Interviewer: The target is a phage protein: MNMNAEPIKKSLYDKLKAQGVNRVKLCFSGGSDEGFLDVFIYPEFDYKDEAARDLVKEVENWAWEVYSYSGAGEGNDYGDNITYDLVENTVETEEWYMERTYGDSSEGELVVEDEE

The starting nanobody, numbered sequentially along its chain, is: QVQLQESGGGLVQAGGSLRLSCAASGHTDSLYVMGWFRQAPGKEREFVGAINVITDRTSYADSVKDRFTISRDNAKNTVYLEMNNLKPEDTAVYYCAARPRSEKYPGPTYGIAYWGQGTQVTVSS

A model of the two together, with the target as the first chain:
């Protein structure tokens, strides 16, 4: 079952709109015991911008107040993305998995080294 | 490009403590996650822990939770791994790892773009 999106706190919504943010994406991923969160804010901010870094911090703190995400399972093989569209006022969720895929194979002659 | 340099490895008795450092240099402004992996002889490399370098939020593998602590010195682009109550099972080469922000490979274990050369930690019984 996919995660249910939580309502965004009004004070955070208003701050994001005032700062010109169009979209916020929460990328949760699973690890051993603990989940991990990557936050994306659009339009993309310059990482050197202190105001942008503070805004990412506010979003992450809010997200962990309203969501819990277990890292149960091996490594970060799965996750859930929650995207808040602040222009259309919609929220989308998507689930993802990491899978092994195999490339092309080849064959050659076995060469046995002389042991002199 | 980003270069990672580990230091602080060595030999320690079981129950002891050790602190590893990882200094990042080069184009470090783009880094989003830094962390630690380890590899014991004959085993696959395994995740130890990571820190989000924007928010300082940390995540740990079950096997080291409550014994290991990751911290960061932003002024020096340096991440630390404090290892307490060490066990012989913690013997491994410890690697510093880092990645930029990535929508394709989020989380602390996938999408690692930069690796250090490793530092040996040996815990004697």
């Amino acid at each position: 079952m996919n995660m249910n999106a939580e309502p965004i706190k009004k004070s955070l919504y208003d701050k994001l709109k005032a700062q010109g943010v169009n979209r916020v994406k929460l990328c949760f991923s699973g690890g051993s015991d603990e989940g991990f969160l990557d936050v994306f804010i659009y339009p993309e901010f310059d990482y050197k911008d202190e105001a942008a870094r503070d805004l990412v911090k506010e979003v992450e703190n809010w997200a962990w107040e309203v969501y819990s995400y277990s890292g149960a399972g091996e490594g970060n093989d799965y996750g859930d993305n929650i995207t808040y569209d602040l222009v259309e006022n919609t929220v989308e969720t998507e689930e993802w998995y990491m899978e092994r895929t195999y490339g092309d194979s080849s064959e050659g002659e076995l060469v046995v080294e002389d042991e002199e | 490009q980003v270069q990672l340099q580990e230091s602080g490895g060595g030999l320690v008795q079981a129950g002891g403590s050790l602190r590893l450092s990882c200094a990042a240099s080069g184009h470090t402004d783009s880094l989003y996650v830094m962390g630690w992996f380890r590899q014991a002889p004959g085993k696959e490399r395994e995740f130890v822990g990571a820190i989000n370098v924007i928010t300082d939020r940390t995540s740990y593998a079950d096997s080291v939770k409550d014994r290991f602590t990751i911290s960061r010195d932003n002024a020096k682009n340096t991440v630390y791994l404090e290892m307490n109550n060490l066990k012989p099972e913690d013997t491994a080469v410890y690697y510093c790892a880092a990645r930029p922000r990535s929508e394709k490979y989020p989380g602390p274990t996938y999408g690692i773009a930069y690796w250090g050369q490793g530092t040996q930690v040996t815990v004697s019984s």

Designer: All structures and binding changes here are computed predictions, not laboratory measurements.

Interviewer: What happens when the nanobody takes D to L at position 29, Y to F at 32 and R to T at 101?

Designer: The modelled interface deteriorates. Position 29 loses its salt bridge to target K48, and F32, lacking a hydroxyl, loses the hydrogen bond to target V39's backbone. T101 still touches target F40 but not Y47. Any of these losses could contribute.

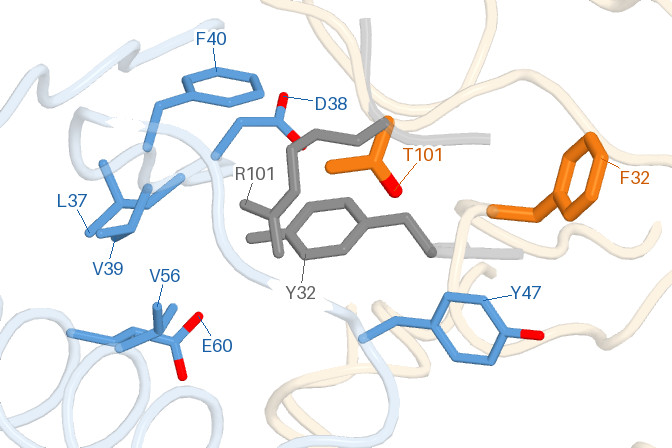
R to T at 101 and Y to F at 32 near target V39, F40 and Y47, with old side chains gray, new ones orange and target residues blue. These views use one predicted model apiece and draw its polar contacts as dashes; the discussion ignores those that don't recur across predictions.

Interviewer: And R to K at position 101, E to K at 103 and Y to F at 110?

Designer: This mutant is predicted to destabilize the complex greatly, and has no reliable pose. In the parent sequence, E103 pairs with target K25 and Y110 hydrogen-bonds to target D77, so charge repulsion and a missing hydroxyl are plausible causes.

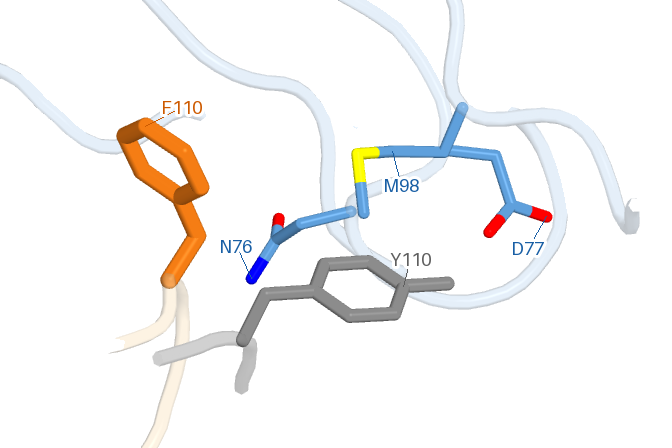
Y to F at 110, overlaid on the parent's pose, beside target N76, D77 and M98.

Interviewer: What about I to W at position 54?

Designer: The modelled interface improves, and this becomes the parent sequence. In CDR2, tryptophan keeps isoleucine's contacts with the target's helical R53 and V56 and also reaches its F45. The broad ring probably covers more of that surface.

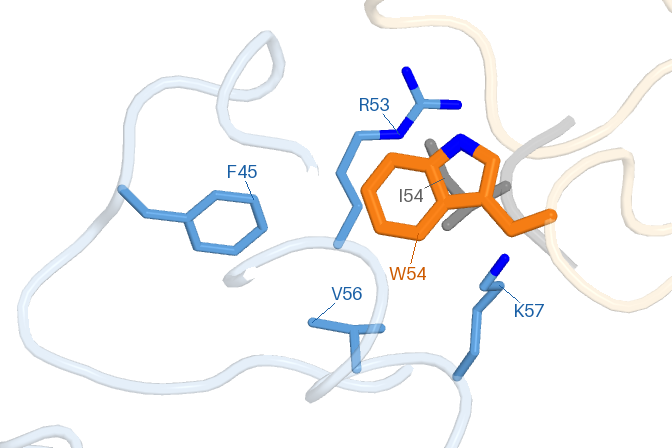
I to W at 54, with target F45, R53, V56 and K57.

Interviewer: Next, S to L at position 59 and R to N at 101?

Designer: Together they are predicted to stabilize the complex, and both are kept. L59 trades a hydrogen bond with target E34 for packing against it, while staying on target F36. The shorter N101 still touches target F40 and bonds to the V39 backbone, but leaves F45. Neither mutation can be credited alone.

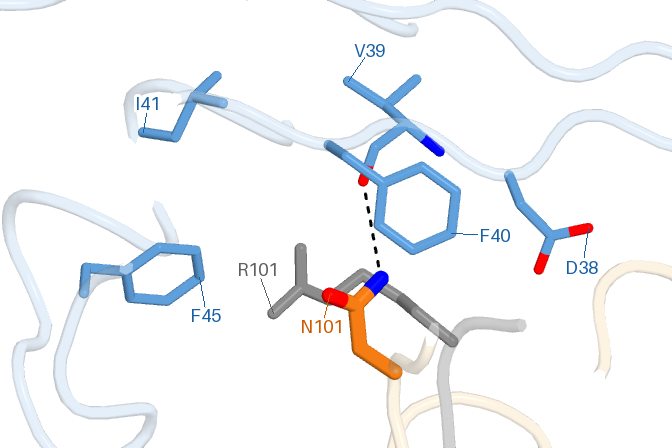
R to N at 101, with target V39, F40 and F45.

Interviewer: How do D to E at position 29 and T to N at 55 fare?

Designer: The modelled interface deteriorates. E29 preserves the contacts with target Y47 and K48. N55 still hydrogen-bonds to target E60 but no longer rests against it or K57, perhaps for want of threonine's methyl group.

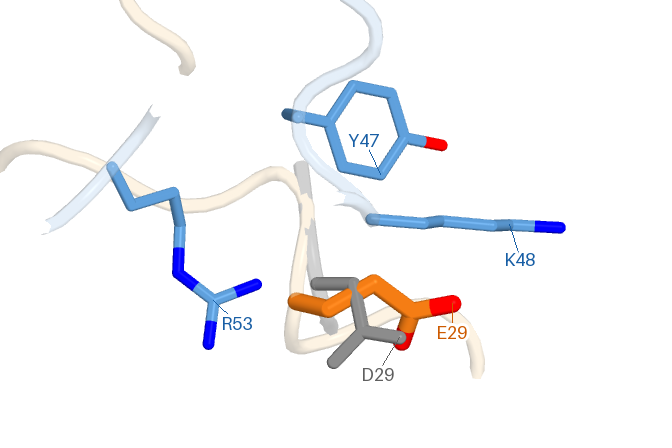
D to E at 29, near target Y47, K48 and R53.

Interviewer: And T to S at position 55, R to H at 99 and P to L at 108?

Designer: A large destabilization is predicted. S55 also loses threonine's packing on the target helix. H99, shorter and mostly uncharged, gives up the salt bridge to target D38, and L108 loses proline's contact with target F36.

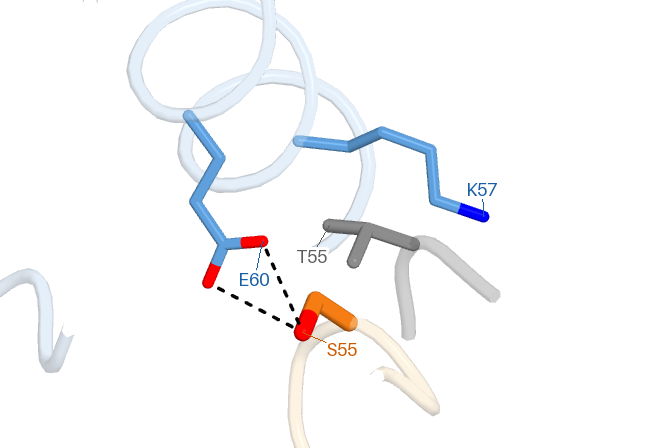
T to S at 55, beside target K57 and E60.

Interviewer: What of W to Q at position 54 with L to K at 59?

Designer: The modelled interface deteriorates sharply. Q54 retains target R53 but loses F45 and V56, while K59 retains target F36 but loses E34. Flexible polar side chains seem poor substitutes for hydrophobic bulk at one or both positions.

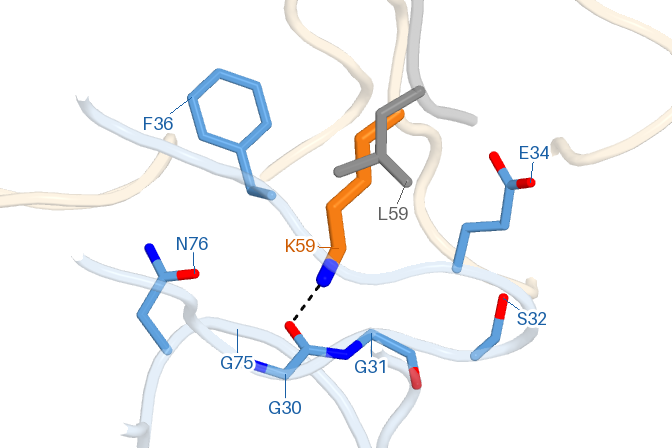
L to K at 59, near target E34 and F36.

Interviewer: Then N to K at position 101 and G to Y at 107?

Designer: This pair is predicted to destabilize the complex. K101 keeps asparagine's contacts, but position 107 loses its backbone hydrogen bond to target D38, the tyrosine only grazes target D77, and the pose shifts. This part of CDR3 may lack room for a ring.

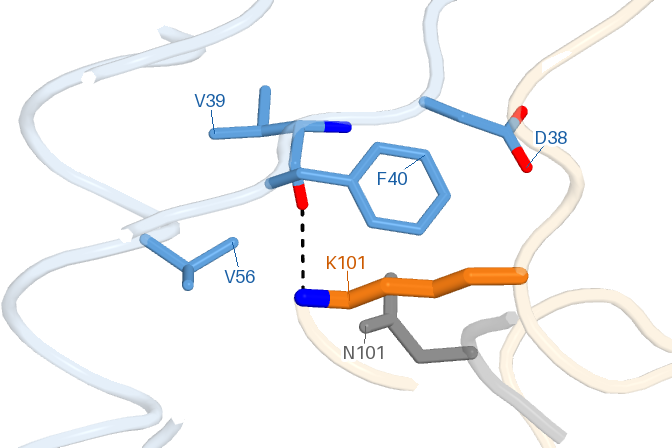
N to K at 101, with target D38, V39 and F40.

Interviewer: What does T to Q at position 109 do?

Designer: The modelled interface deteriorates. Glutamine lies against target N76, which threonine only brushes, so the contacts don't explain the result.

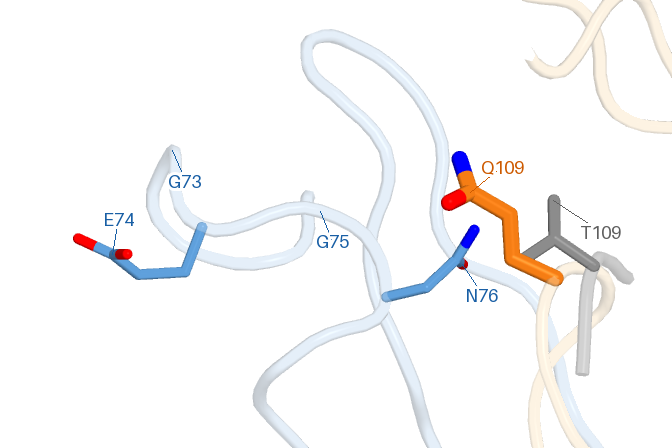
T to Q at 109, beside target G75 and N76.

Interviewer: How about D to E at position 29, E to N at 103 and A to D at 113?

Designer: The modelled interface improves, making this the parent sequence. N103 loses the salt bridge to target K25 but still touches target F40 and hydrogen-bonds to Y42. E29 only skims the target, and D113 makes no lasting contact. Nanobody W54 and N101 gain target Y47, though W54 leaves F45, and nanobody K65 meets target D33. That rearrangement may help, but its source is unclear.

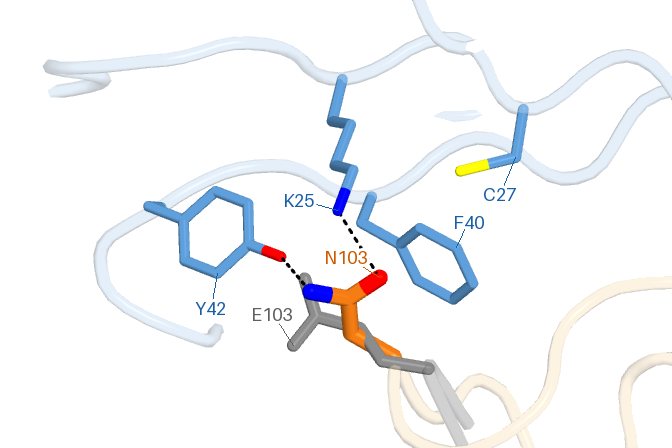
E to N at 103, with target K25, F40 and Y42.

Interviewer: And W to I at position 54, L to S at 59 and N to L at 101?

Designer: They are predicted to destabilize the complex severely, leaving no dependable pose. Two positions revert to smaller residues, and leucine's side chain cannot hydrogen-bond to target V39's backbone as asparagine does. Either could matter.

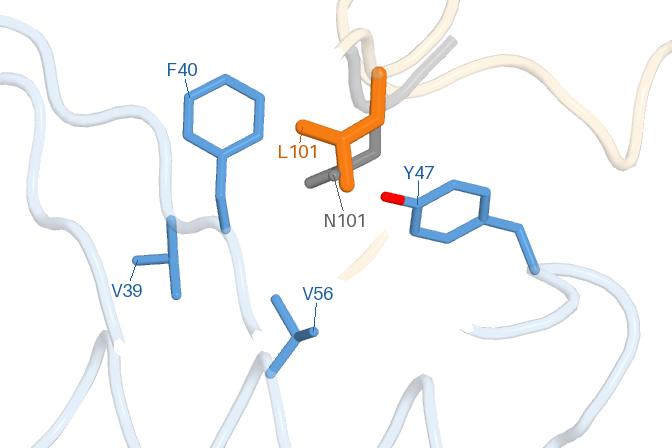
N to L at 101, near target V39, F40 and Y47.

Interviewer: Suppose W to I at position 54 and L to S at 59 come with T to F at 109?

Designer: The modelled interface deteriorates greatly. I54 loses target K57, S59 swaps packing on target E34 for a bond to its backbone, and F109 touches target D33 instead of N76. Nanobody Y32 and N52 also lose their hydrogen bonds to target E60, suggesting a wider disturbance.

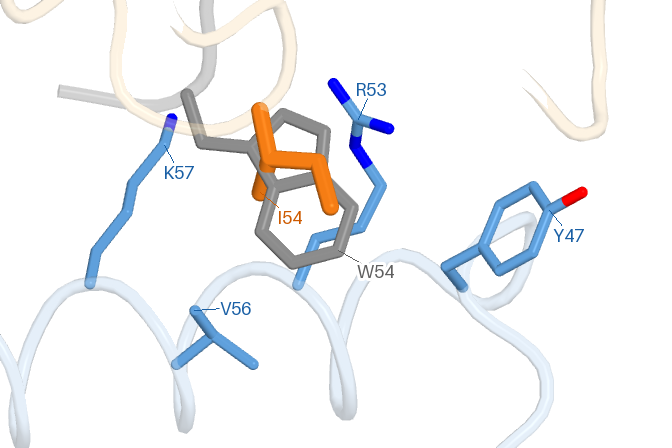
W to I at 54, with target Y47, R53, V56 and K57.

Interviewer: What about Y to R at position 32, with W to I at 54 and L to S at 59?

Designer: Strong destabilization is predicted, and the nanobody cannot be placed with confidence. The parent's Y32 lies against target D38 and hydrogen-bonds to V39 and E60. Arginine may not reproduce that geometry, though the reversions could also be responsible.

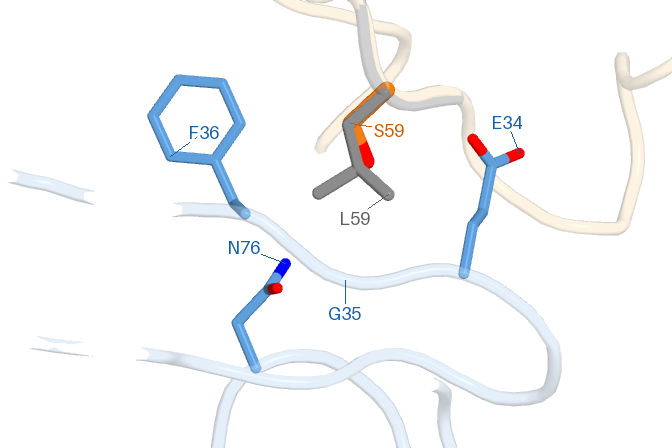
L to S at 59, overlaid on the parent's pose, near target E34 and F36.

Interviewer: And Y to A at position 32, T to Y at 109 and Y to K at 110?

Designer: The modelled interface deteriorates drastically, with no trustworthy pose. Alanine cannot supply Y32's side-chain hydrogen bonds, and the mutant replaces the residues facing target N76, D77 and M98. Losing both original tyrosines plausibly contributes.

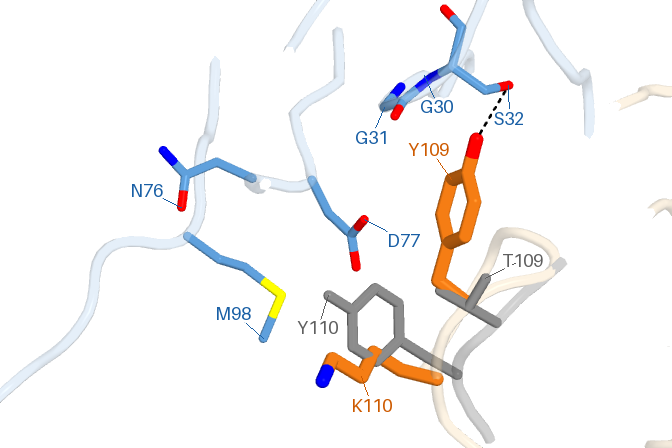
T to Y at 109 and Y to K at 110, near target N76, D77 and M98.

Interviewer: How do S to D at position 30, G to P at 107 and P to R at 108 fare?

Designer: They are predicted to destabilize the complex greatly, and the pose is uncertain. In the parent sequence, S30 touches target Y47, G107 bonds to target D38, and P108 sits against target F36 and N76. Proline lacks a backbone NH, and moving it may also reshape the loop.

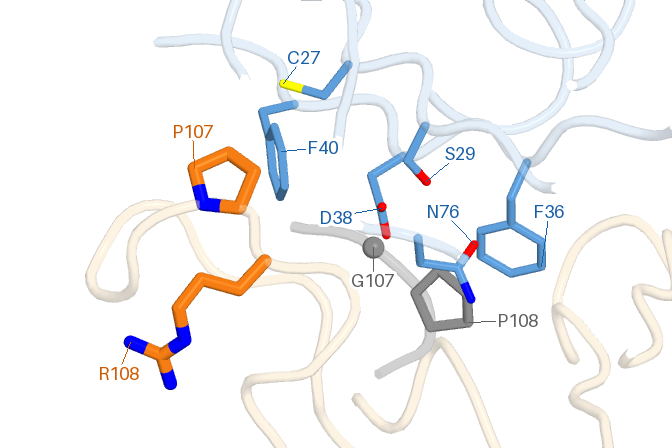
G to P at 107 and P to R at 108, overlaid on the parent's pose, with target F36, D38 and N76.

Interviewer: Which design is best overall?

Designer: The one carrying E29, W54, L59, N101, N103 and D113. Its modelled interface is confident and far better than the starting one: QVQLQESGGGLVQAGGSLRLSCAASGHTESLYVMGWFRQAPGKEREFVGAINVWTDRTLYADSVKDRFTISRDNAKNTVYLEMNNLKPEDTAVYYCAARPNSNKYPGPTYGIDYWGQGTQVTVSS

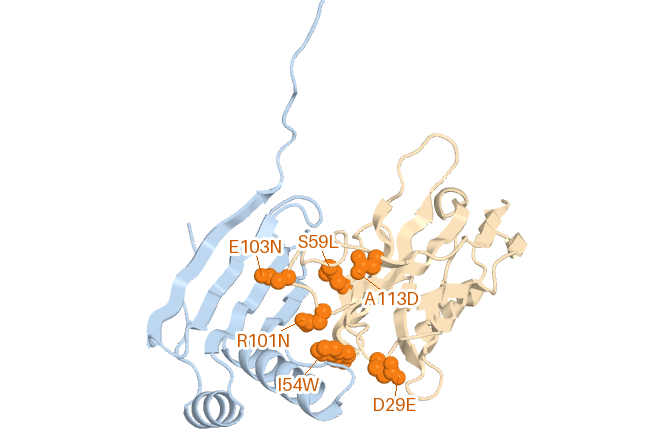
The final complex, with the target pale blue, the nanobody pale orange and side chains that differ from the start as orange spheres.

Interviewer: So what does this target want from a binder?

Designer: The predictions favor a large aromatic at nanobody position 54, against target Y47 and the helix bearing R53, V56 and K57. That is the only improvement traced to a single mutation. Combined mutations suggest leucine at 59 against target E34 and F36, threonine at 55 beside target E60, and hydrogen-bonding side chains such as asparagine at 101 and 103 around target F40.

They also favor keeping nanobody Y32, R99 and G107 around target D38, P108 on target F36, and Y110 on target D77 and M98. Avoid glutamine at 109 and, on the weaker evidence of combined mutants, shrinking 54 and 59, placing lysine at 103, replacing the glycine and proline at 107 and 108, or removing the hydroxyls of Y32 and Y110.